Target, short chain dehydrogenase: MRAQRSGRIVNIGSRAGLGPDAGSSIYNASKYALEGITGALALELAPFGIQATVIEPGVFRTDFLDSSSLAQTASSITDYDDGPAGREHREWIEQNNHLQLGDPVKGAALIYEAVTTDPMPPRLPMGRDAVEVLEQRAVDDVAALAPWRERSLATAAD

Starting minibinder: MDVIINAVDPGQQQTGEIDDDADTGNQLDIDLDRDEDDPDPVMREYVRFIRALYVGVAKFFAAEQGKRSVLVRNGDRVETVPV

All structures and outcomes here are computed from models of the binding interface rather than measured.

## Design 1: Positions 6, 60 and 64

What do N6->S in the binder's first strand and F60->K and E64->R in its helix do?

Prediction: Together they are neutral, so the starting design stays. S6 keeps N6's hydrogen bonds to target V10, I12 and N11. K60 loses the phenylalanine's contact with target A108, R64 gives up a hydrogen bond to target Y112, and binder D2 loses its salt bridge to target R5. These contacts appear dispensable here.

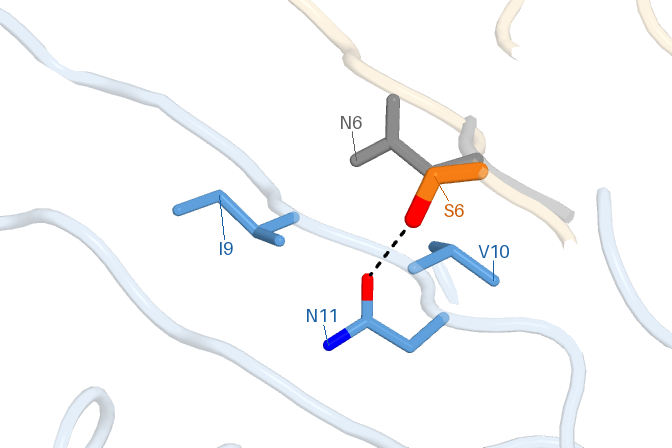
N6->S beside target I9, V10 and N11, with the old side chain gray, the new orange and the target blue. Dashes in these pictures mark polar contacts in a single prediction; only those that persist from model to model count as bonds in the text.

## Design 2: Positions 4, 49 and 54

How does the binder fare with I4->L in the strand and F49->P and Y54->E in the helix?

Prediction: The set is strongly deleterious, leaving no reliable binding arrangement. Binder F49 had rested against target P57, L101, P104 and M126. Proline removes that ring and may distort the helix, while E54 brings charge near the target's nonpolar I12.

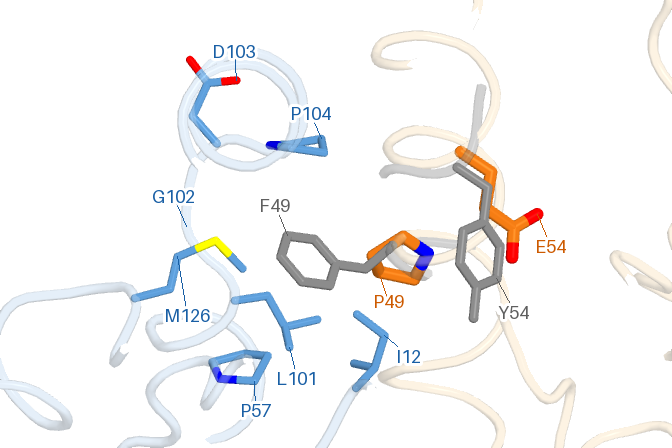
F49->P and Y54->E overlaid on the earlier pose, near target I12, P57, L101 and P104.

## Design 3: Positions 1, 4 and 57

What follows from M1->L at the binder's tip, I4->M in the strand and V57->R in the helix?

Prediction: This is a far poorer predicted binder, and its placement is uncertain. The first two substitutions stay hydrophobic. The likelier culprit is the long, charged arginine where binder V57 touched target A108 and I111.

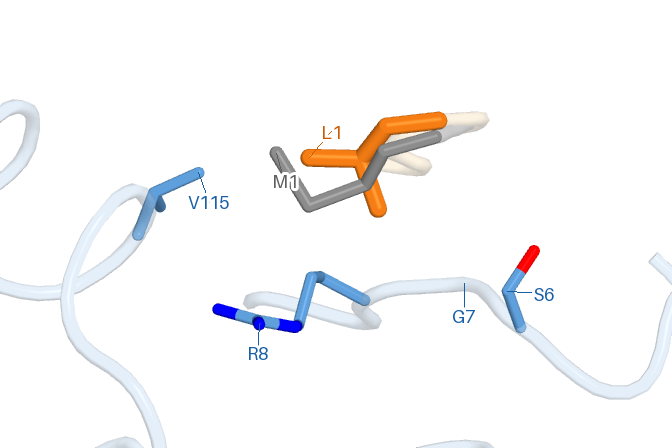
M1->L near target S6, G7, R8 and V115.

## Design 4: Positions 2 and 49

What is the effect of D2->I in the strand with F49->V in the helix?

Prediction: The pair is neutral and is not kept. Binder I2 replaces the salt bridge to target R5 with packing, and V49 loses the ring's contacts. The binder shifts, and its Y46 gains a hydrogen bond to the backbone of target I12, which may compensate.

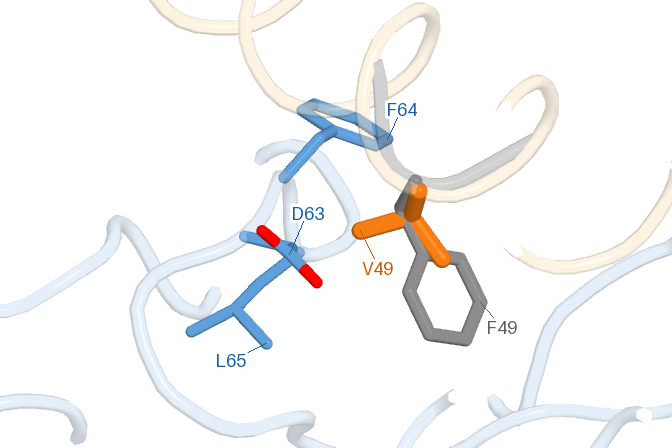
F49->V near target D63, F64 and L65, with the old binder overlaid on the new pose.

## Design 5: Positions 4 and 6

How does the strand respond to I4->N and N6->L?

Prediction: The modelled interaction is about as strong, and the starting design remains. The strand realigns: its backbone now pairs binder N4 with target I12, L6 with target V10, and V8 with target R8. Backbone pairing seems to matter more than these particular side chains.

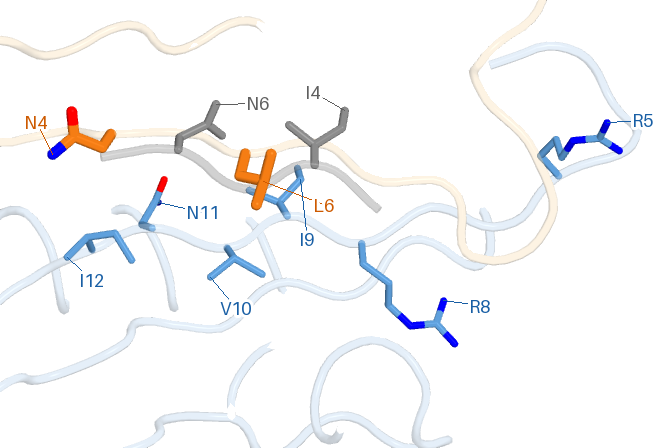
I4->N and N6->L alongside target R8, V10 and I12.

## Design 6: Positions 5, 56 and 57

What happens with I5->V in the strand and G56->I and V57->T in the helix?

Prediction: The combination is very harmful, and no dependable complex emerges. Binder I56 may crowd target A108, T57 puts a hydroxyl near target I111, and V5 offers less surface to target V10 and I12. Their effects cannot be separated.

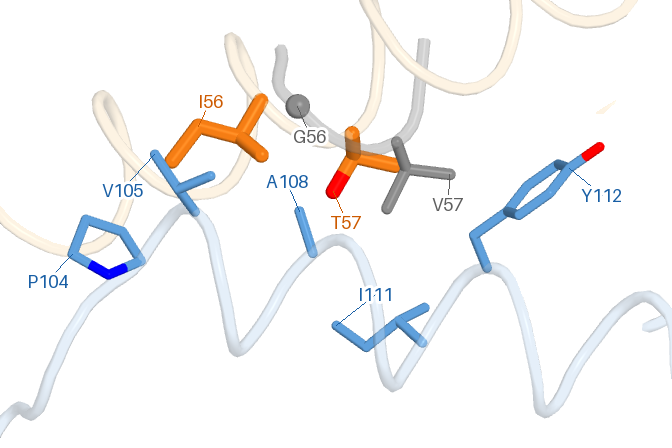
G56->I and V57->T overlaid on the earlier pose, near target A108, I111 and Y112.

## Design 7: Positions 5, 6 and 53

Where do the strand substitutions I5->F and N6->T lead when joined by L53->R in the helix?

Prediction: The design is far inferior by the score, with no trustworthy placement. Binder L53 had nestled among target P104, G107, I111 and M126. Burying a charge there is plausibly costly, although the strand also changes.

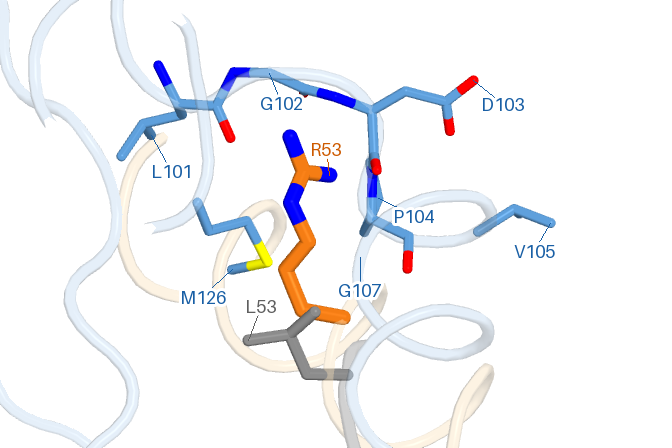
L53->R overlaid on the earlier pose, near target P104, G107 and M126.

## Design 8: Positions 2 and 49

What comes of D2->R in the strand and F49->W in the helix?

Prediction: The modelled interaction gets much stronger, making this the best design so far. Binder W49 keeps the contacts with target P57, L101, P104 and M126, and its ring NH allows a new hydrogen bond to the backbone of target G102. Binder R2 retains backbone pairing with target R8 but sits near the like-charged target R5. Tryptophan therefore seems the likelier contributor, though neither substitution is isolated.

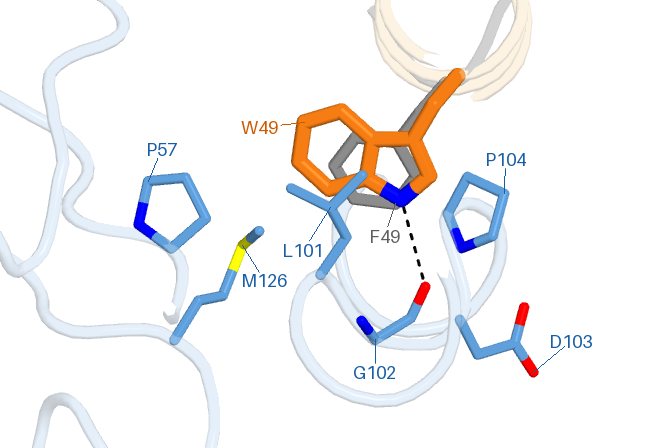
F49->W among target P57, L101, G102, P104 and M126.

## Design 9: Position 49

With R2 retained, what does W49->Y in the helix do?

Prediction: It is deleterious, so tryptophan stays. Tyrosine hydrogen-bonds to the backbone of target L101 instead of G102 and loses target P57 and M126 as the binder shifts. The larger double ring apparently spans this pocket better.

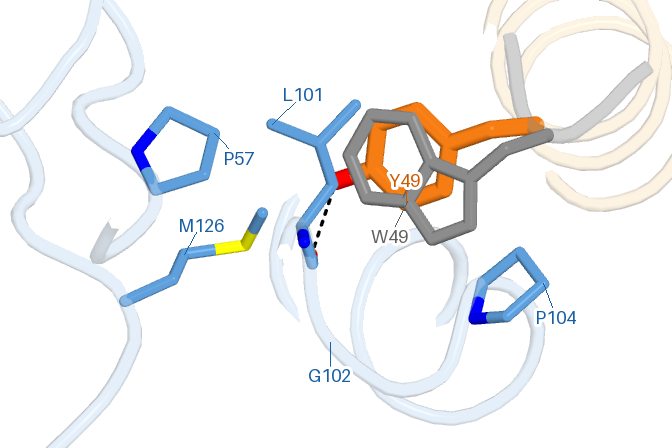
W49->Y among target P57, L101, G102, P104 and M126.

## Design 10: Position 61

How does F61->D, late in the helix, affect the design?

Prediction: It is severely harmful, and the binder can no longer be placed reliably. Binder F61 had covered target Y112, V115 and T116. A short, charged aspartate is probably a poor match for that largely hydrophobic surface.

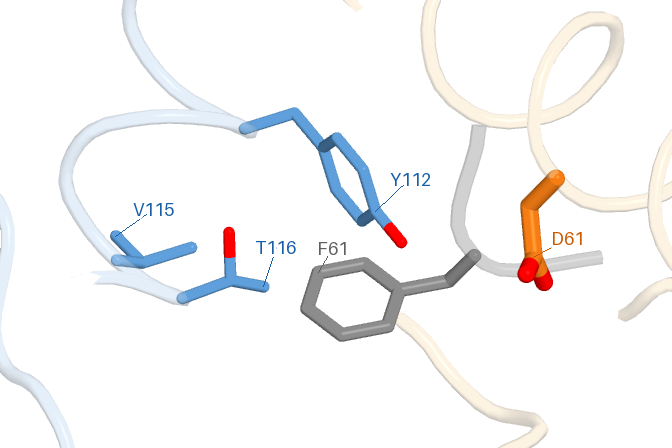
F61->D overlaid on the earlier pose, near target Y112, V115 and T116.

## Design 11: Positions 42, 52 and 61

What about V42->D, A52->G and F61->W, all in the helix?

Prediction: The result is a much poorer predicted binder without a credible pose. Binder V42 had touched target R61, and A52 target P104. Glycine may loosen the helix, and tryptophan may be too bulky beside target Y112, but no single cause is established.

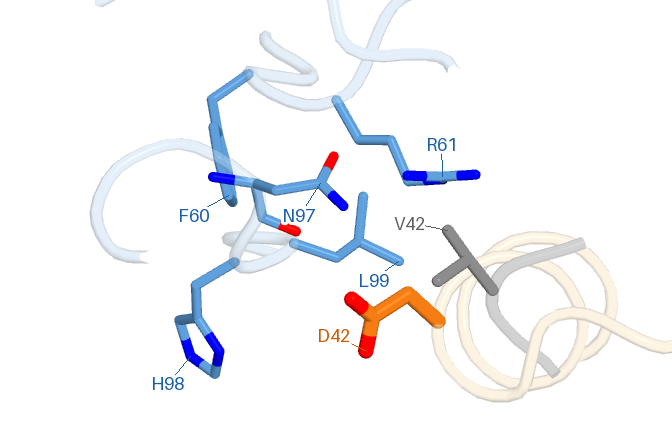
V42->D near target F60, R61, N97 and H98.

## Design 12: Positions 4 and 5

How do the neighboring strand substitutions I4->A and I5->M fare?

Prediction: The modelled interaction gets much weaker. Binder A4 keeps the backbone pairing, while M5 touches target V10 and I111 instead of I12. The binder moves, and its W49 loses both target L101 and the hydrogen bond to G102, which may explain the cost.

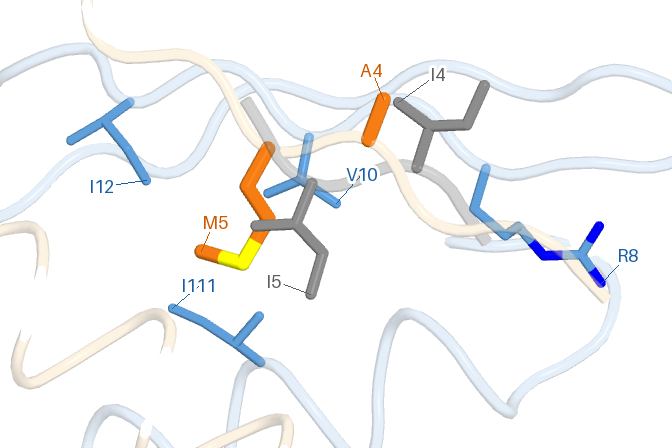
I4->A and I5->M beside target R8, V10, I12 and I111.

## Design 13: Position 5

What does I5->F in the strand do alone?

Prediction: It is beneficial and joins R2 and W49 in the best design so far. Binder F5 lies against target V10 rather than I12. Binder I50 and Y54 now cover target I12, and binder V57 reaches target Y112, suggesting a snugger hydrophobic core. This also points away from F5 as the problem in design 7.

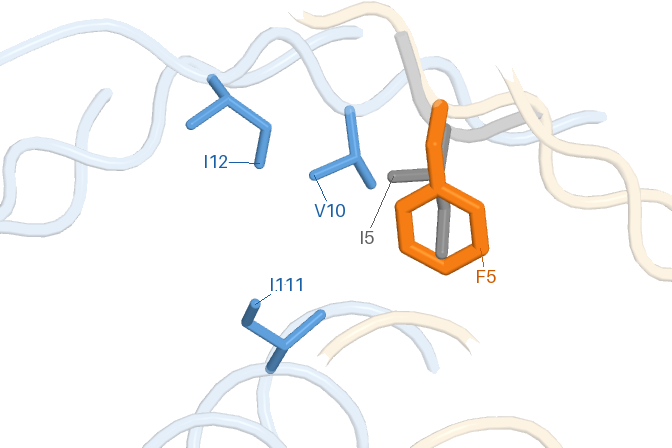
I5->F beside target V10, I12 and I111.

## Design 14: Positions 9, 10 and 20

What changes with D9->E at the strand's end and P10->A and D20->V in loops?

Prediction: The set is helpful, and all three carry forward. Binder E9 keeps the salt bridge to target K31 and adds packing and a hydrogen bond with target Y27, plausibly through its longer reach. Binder A10 and V20 make no lasting target contact, though they could contribute indirectly.

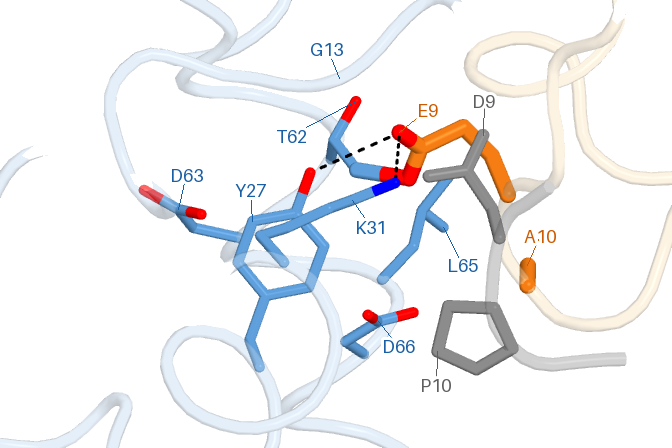
D9->E and P10->A near target Y27 and K31.

## Design 15: Positions 1, 7 and 42

What is the outcome of M1->Y at the tip, A7->L in the strand and V42->W in the helix?

Prediction: The design is inferior by the score and is set aside. Binder Y1 adds target G7, L7 still meets target I12, and W42 spreads from target R61 onto F60, N97 and H98. These contacts do not explain the decline.

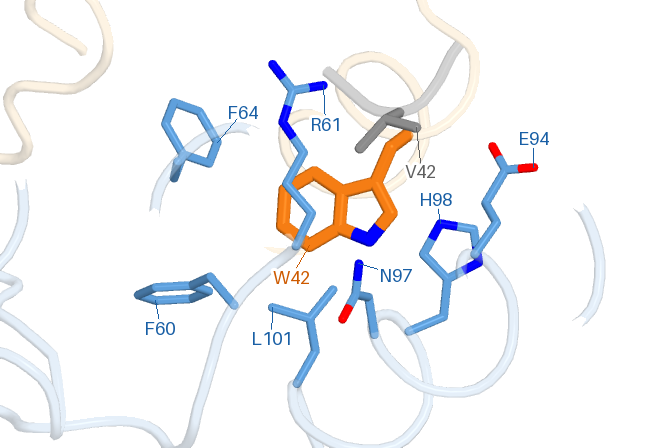
V42->W near target F60, R61, N97 and H98.

## Design 16: Position 42

How does V42->E, early in the helix, compare?

Prediction: It is harmless but brings no gain, so valine stays. Glutamate trades contact with target R61 for target F60 and T62, including a hydrogen bond to T62, in an apparently even exchange.

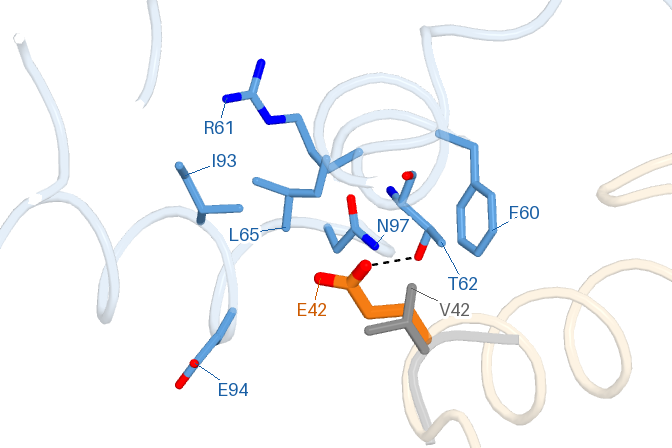
V42->E near target F60, R61 and T62.

## What the predictions favor

The best overall is design 14, a far better predicted binder than the start, carrying D2->R, I5->F, D9->E, P10->A, D20->V and F49->W.

Final sequence: MRVIFNAVEAGQQQTGEIDVDADTGNQLDIDLDRDEDDPDPVMREYVRWIRALYVGVAKFFAAEQGKRSVLVRNGDRVETVPV

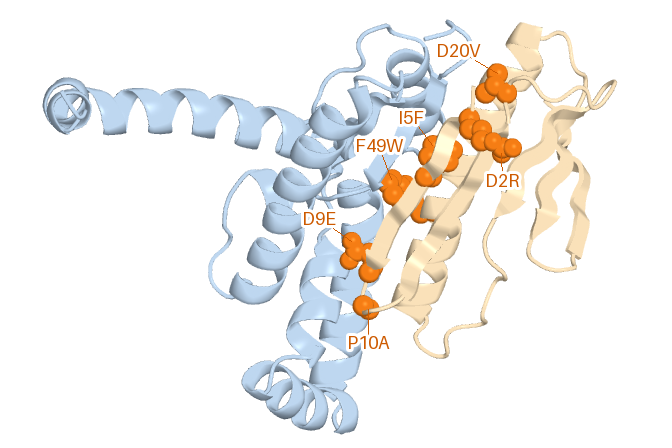
The final complex, with the target pale blue, the binder pale orange and side chains that differ from the start as orange spheres.

The predictions favor a binder strand whose positions 2, 4 and 6 pair through the backbone with target R8, V10 and I12, with some freedom in their side chains. They prefer phenylalanine to isoleucine at binder position 5, and glutamate at 9 appears to suit target Y27 and K31.

On the binder helix, they favor tryptophan at 49, which combines broad packing with a hydrogen bond to target G102. Hydrophobic binder residues L53, V57 and F61 then cover the target from P104 to T116. Avoid aspartate at binder position 61 and, on the less direct evidence of combined substitutions, charge at 53 or 57 and new proline or glycine within the helix. Extra bulk and extra contacts alone do not ensure stronger predicted binding.